# Shaping a nanobody interface against a bacterial DUF3168 protein

A phenylalanine set in a loop is the landmark of this site on the target, a bacterial DUF3168 domain-containing protein. The site also includes a loop arginine, a strand tyrosine and a helical stretch that mixes isoleucines with polar side chains.

Target sequence: MSYLNSKQACITHLINNLPSGLTTADIAFENRKFDPSGKDLWLAAYFIPASTEMMGKSATDKDEQRGIFQISVFVSLNSEEFDNAQLTAIDELISAFKYNTQMVYNTQTVTTLESTVNTGSESEAWYQRDVSINYLTFSSR

Starting nanobody: QLQLVESGGGLVQAGGSMRLSCAASRNVIFDAVGWHRQAPGKQRELVAKIAYDKINYADSVKGRFTISRDNTKNTVYLQMNSLKVEDTAVYYCAAFDIRTLENYWGQGTQVTVSS

In silico complex, binder last:
């Protein structure tokens, strides 16, 4: 339950705060078909839970859950225009997921911690940079 | 799967008002629900979207159109005021279903604004 609600909180926050010019049709979600053909810029979203730590021993105490919500930003290769668009989208994402942002789904609140931006990588058709957003949440036992 | 049923379209004089309704098959508090429109020979465009605590409008309708959600009726509304002939289009309700991570569309409702 808490993992699903935590993932949904991250995704809800992303779709509410998309970089300019994007819609949910521009996001590749895990275990879903996605075709990037014809796009200049698109995103992939990954929910990467890392640890759960007990915050006490009683049945009513909560567990601390940490992980990463990763947003990969893809642009077409070999263009300064697309390089600038990628970094602009990343700036918008960093702002939307700034430290101590509350992301909500149902009764679950997921709080953002520090974010990092990875060095870019190149595939056959795309130049990729990742925004890794650390998160913290608490769950009922 | 989320189902959407539009209603409220029709013929209206320029300067008039009209309200569209989009009835959802379940609560859509956390889903992104919006209205798109497609005029003859044009591409479908976003008109207004409501997603949790955020509302967005296309520049062409700001100040004239208002989107809202009634969570007790699972219904999203588009109030259209000061209608112009160029607002004539088929209006579609669309939602991004946060549970399935897929987009769903209604059947569309015609809005015709006469001069």

All structures and binding changes described here are predictions from a computational model, not experimental observations. Numbering runs sequentially along each chain and follows no antibody scheme. Each candidate is built on, and compared with, the best design so far, called the baseline.

## CDR3 against the target helix

The first candidate combines D53E in CDR2 with I98D and R99K in CDR3. Binder I98 rests against target Q8, I11 and Y105 and makes a backbone hydrogen bond to Q8, while D53 and R99 only graze the target. The combination is predicted to impair binding, and no reliable complex emerges. Placing a charge against a partly nonpolar patch is a plausible cause, but the three mutations cannot be separated.

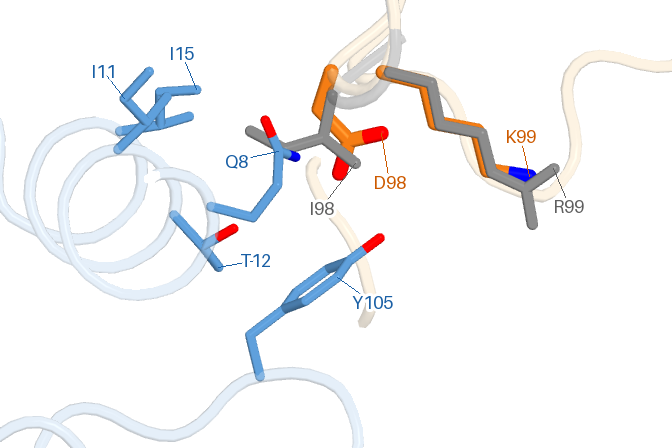
Binder I98D and R99K near target Q8, I11 and Y105, with old side chains gray, new ones orange and target residues blue. The close-ups each come from a single predicted structure, whose polar contacts are dashed; a bond that most other predictions lack is treated as absent in the text.

I98T alone replaces the same isoleucine beside target Q8, I11 and Y105. It is predicted to be damaging, and the nanobody has no dependable placement. Threonine keeps the branched shape but is smaller and more polar, so it probably covers the patch less well.

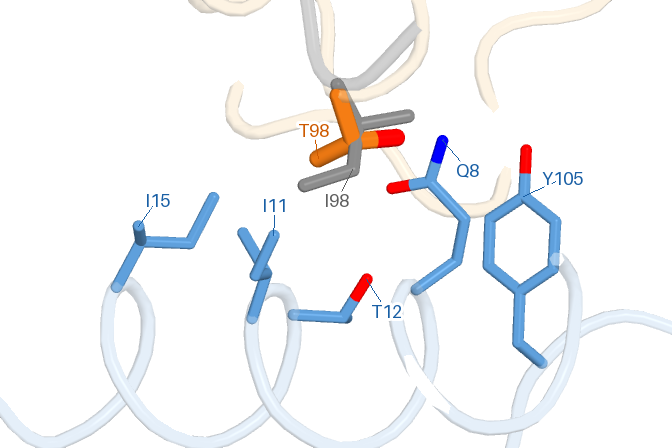
Binder I98T beside target Q8, I11 and Y105.

I98W offers those same target residues a large aromatic ring. The modelled interface deteriorates, leaving no well-defined binding mode. Hydrophobicity alone seems insufficient at this position, where size and shape probably matter too.

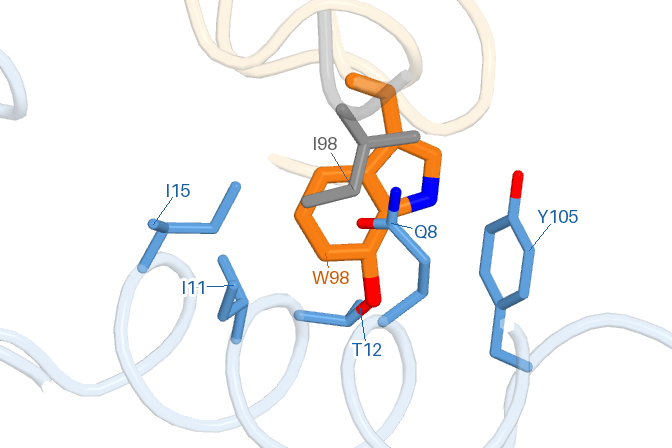
Binder I98W with target Q8, I11 and Y105.

## Polar contacts of CDR2 and CDR3

K54V replaces a CDR2 lysine that lies against target N16. This is predicted to impair binding, and the baseline stays. With the docking uncertain, one can only suggest that valine is too short to hold the contact in this version of the loop.

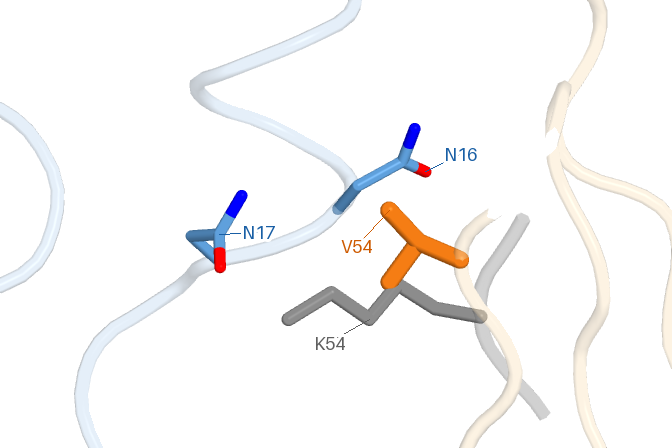
Binder K54V near target N16 and N17.

T100W changes a CDR3 residue whose backbone hydrogen-bonds to target R32. The mutation is predicted to be tolerated, with no real gain, and is not kept. Tryptophan makes the same bond, which likely depends little on the side chain.

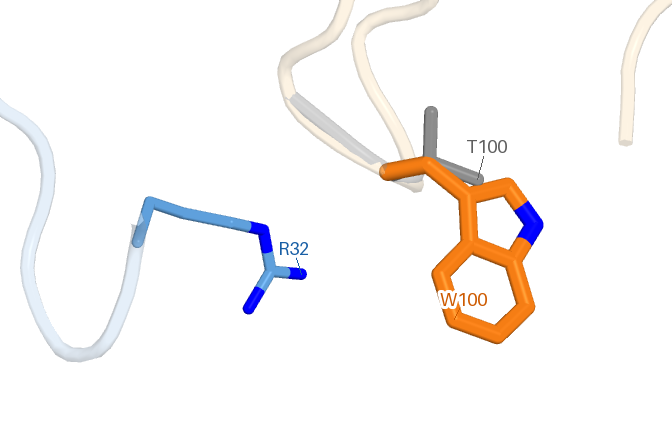
Binder T100W next to target R32.

## CDR2 and neighbouring CDR1

A51L enlarges a CDR2 alanine that only brushes target N16. It is predicted to be advantageous and becomes the baseline. Leucine reaches target I15, a natural partner for an aliphatic side chain. Elsewhere, binder H36 meets target T23, binder K49 hydrogen-bonds to the backbone of target I15, and binder E102 forms a salt bridge with target R32. Binder F30 meanwhile leaves target V104, Y105 and N106, so the gain may reflect a wider resettling of the nanobody.

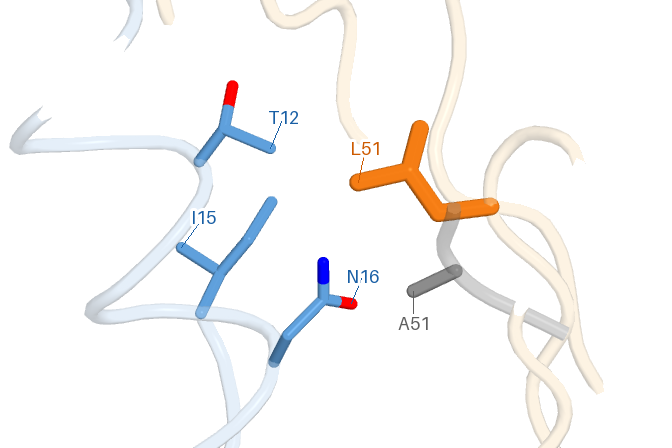
Binder A51L with target T12, I15 and N16.

F30N alters that CDR1 phenylalanine, which now lacks a steady partner. The modelled interface improves, and the mutation is carried forward. Asparagine merely skims target Y105, so direct contacts do not explain the gain.

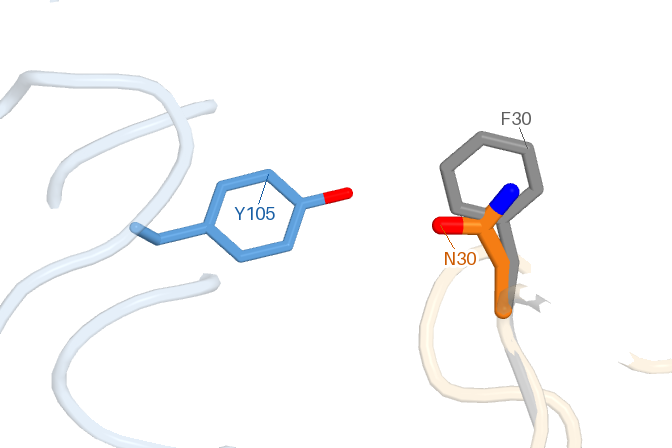
Binder F30N near target Y105.

## CDR3 between the target's helix and loop

F96H swaps a CDR3 ring that nestles against target I15, T24 and F29, the landmark phenylalanine. It is predicted to be severely damaging, and no trustworthy bound arrangement remains. Histidine is smaller and more polar, and probably a poor substitute on this largely hydrophobic surface.

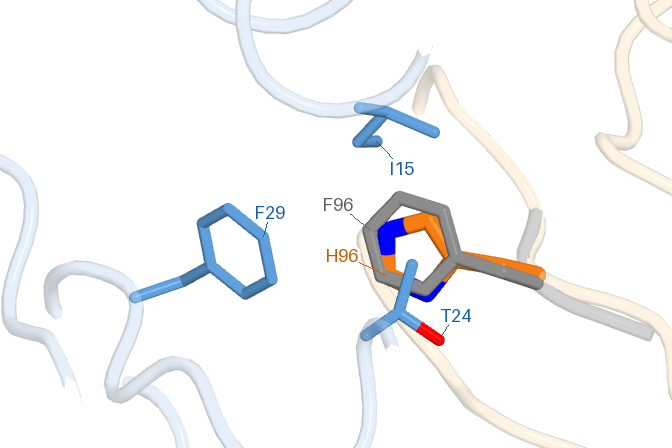
Binder F96H among target I15, T24 and F29.

## Around the CDR2 turn

The next candidate combines Y52F, K54V and N56Q. In the baseline, binder Y52 grazes target Y105 and binder N56 grazes target N16, while binder K54 leans on N16 and hydrogen-bonds to its backbone. The set is predicted to improve binding, and all three mutations enter the baseline.

F52 now sits against target T12 and Y105. Both V54 and Q56 contact target N16, with Q56 supplying the hydrogen bond to its backbone. No single mutation can take the credit, but K54V, unfavourable alone in the starting design, evidently can belong to a better design in a different setting.

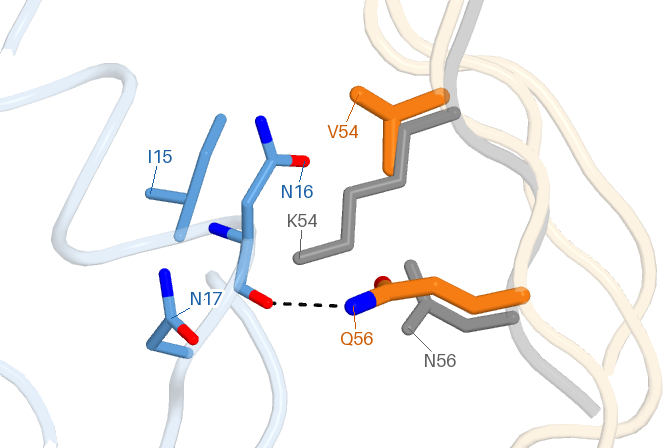
Binder N56Q and K54V beside target I15, N16 and N17.

D53G removes a CDR2 side chain with no stable target contact. The modelled interface is essentially unchanged, so the baseline keeps its aspartate. Glycine finds no partner either, which fits the neutral result.

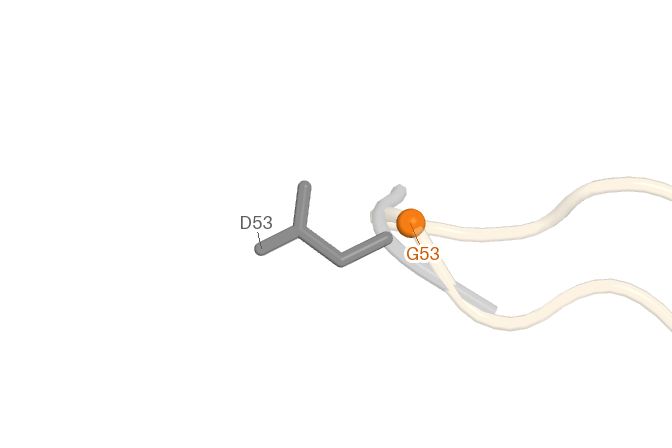
Binder D53G, with no target residue close enough to draw.

F52L and L101I come together, changing the CDR2 ring on target T12 and Y105 and the CDR3 leucine on target I11 and F29. The modelled interface deteriorates sharply. L52 keeps Y105 but loses T12, while I101 keeps F29 and trades I11 for packing and a backbone hydrogen bond with target R32. Binder L51 also loses target I15. A loosened hold on the helix is the likely problem, though either mutation could be responsible.

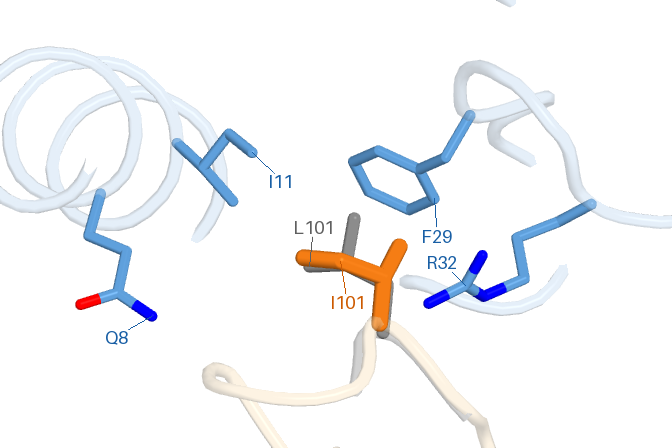
Binder L101I with target Q8, I11, F29 and R32.

F52N, on its own, puts a small amide in place of the ring spanning target T12 and Y105. It is predicted to impair binding. Asparagine makes no lasting contact, and binder V54 comes away from target N16, suggesting that the ring also helps position its neighbours.

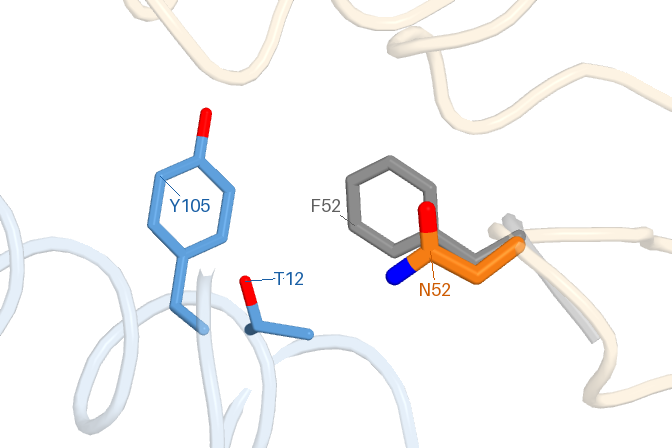
Binder F52N near target T12 and Y105.

L51I moves the branch point of the side chain resting on target I15. The mutation is predicted to be damaging. Isoleucine touches both target I15 and N16, but binder Q56 loses its packing against N16. Branching closer to the backbone may disturb how the loop sits.

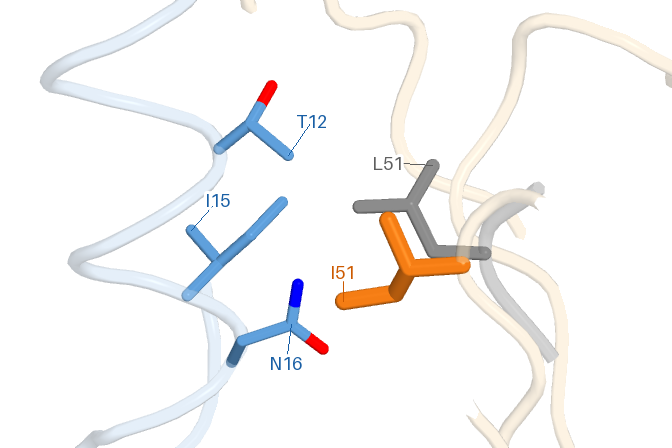
Binder L51I against target T12, I15 and N16.

Another candidate pairs D53G with Q56N. Binder D53 still has no steady partner, whereas Q56 lies against target N16 and hydrogen-bonds to its backbone. The pair is predicted to be advantageous and forms the new baseline. The restored N56 makes only glancing contact with N16, but binder K49 gains packing against target I15. Since D53G alone is neutral, the benefit probably comes from Q56N or its interplay with the glycine, despite the lost hydrogen bond.

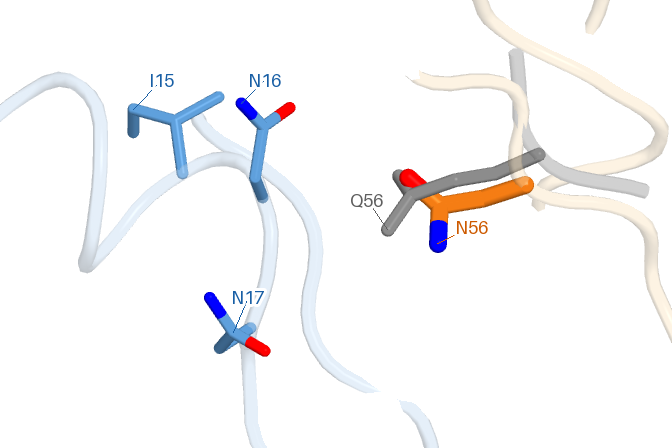
Binder Q56N beside target I15, N16 and N17.

## Binder loops near the target's helix and strand

I98W is tried on this baseline, where the isoleucine's steady contact is its backbone hydrogen bond to target Q8. It is predicted to impair binding greatly, and the complex cannot be placed reliably. As tryptophan fares poorly in both backgrounds, there may be too little room for it.

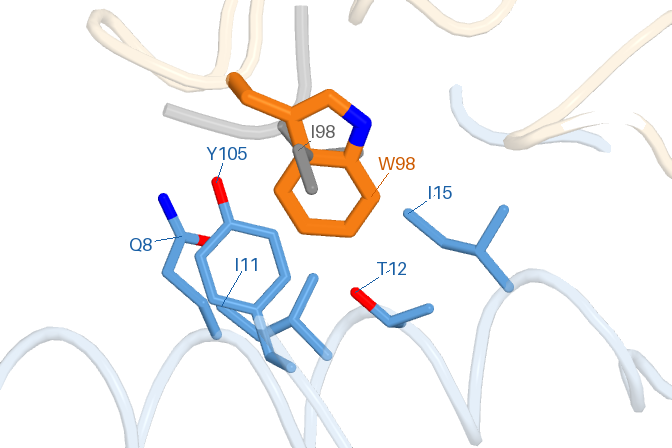
Binder I98W near target Q8, I11, T12 and Y105.

N30Y, V54Y and T100D change all three CDRs at once. Binder N30 skims target Y105, V54 rests on target N16, and T100 bonds through its backbone to target R32. The modelled interface deteriorates, and the set is dropped. Each new residue keeps its predecessor's contact, and binder E102 even regains a salt bridge to R32 that the baseline lacks, so the contacts leave this result unexplained.

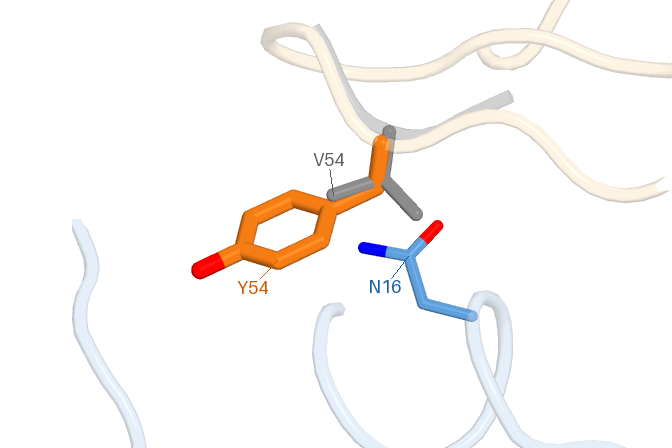
Binder V54Y next to target N16.

F52W enlarges the CDR2 ring lying on target T12 and Y105. It is predicted to be strongly damaging. Tryptophan retains both partners, but binder K49 loses its packing on target I15, and binder L51 loses the contacts it has by now with target T12 and N16. The larger ring plausibly levers its neighbours off the helix.

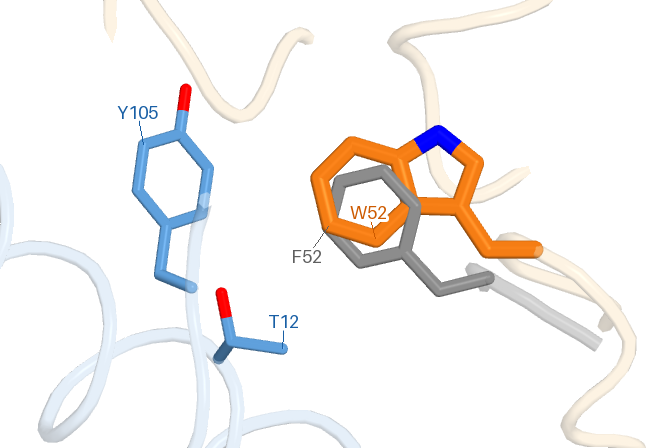
Binder F52W with target T12 and Y105.

## What this target wants from a binder

The best design overall carries F30N, A51L, Y52F, D53G and K54V. It is predicted to bind far better than the starting nanobody, and its interface is modelled with confidence.

Final nanobody: QLQLVESGGGLVQAGGSMRLSCAASRNVINDAVGWHRQAPGKQRELVAKILFGVINYADSVKGRFTISRDNTKNTVYLQMNSLKVEDTAVYYCAAFDIRTLENYWGQGTQVTVSS

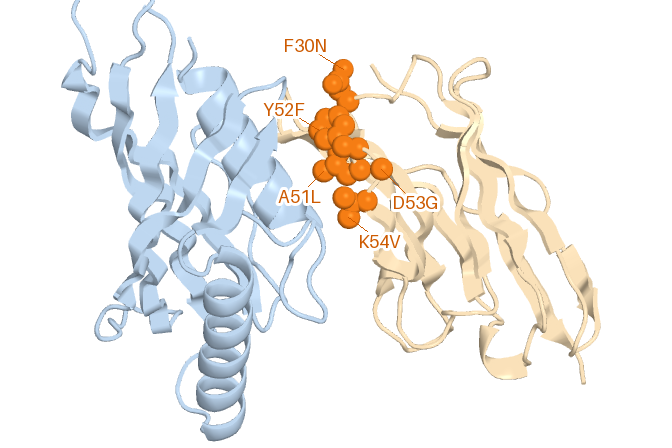
The whole final complex, with the target pale blue, the binder pale orange and side chains that differ from the start as orange spheres.

The predictions favor closely fitted hydrophobic side chains along the target helix and around target F29. In CDR3, that means phenylalanine at 96 against target I15, T24 and F29, isoleucine at 98 beside target Q8, and probably leucine at 101 against target I11 and F29. In CDR2, they favor leucine at 51 on target T12, I15 and N16, and a phenylalanine-sized ring at 52 between target T12 and Y105.

Hydrogen bonds complete the modelled interface, from binder K49 to the backbone of target I15, from binder N103 to target T24, and from the binder backbone at 98 and 100 to target Q8 and R32. Binder positions 53 and 100 show some freedom, asparagine is preferred at 30 and 56 in the settings where it is introduced, and valine at 54 appears to depend on its neighbours.

The predictions argue against polar replacements at binder positions 52, 96 and 98, tryptophan at 52 or 98, and even the conservative swap to isoleucine at 51. A mutation that keeps its own contacts can still cost its neighbours theirs, so judge it across the whole interface.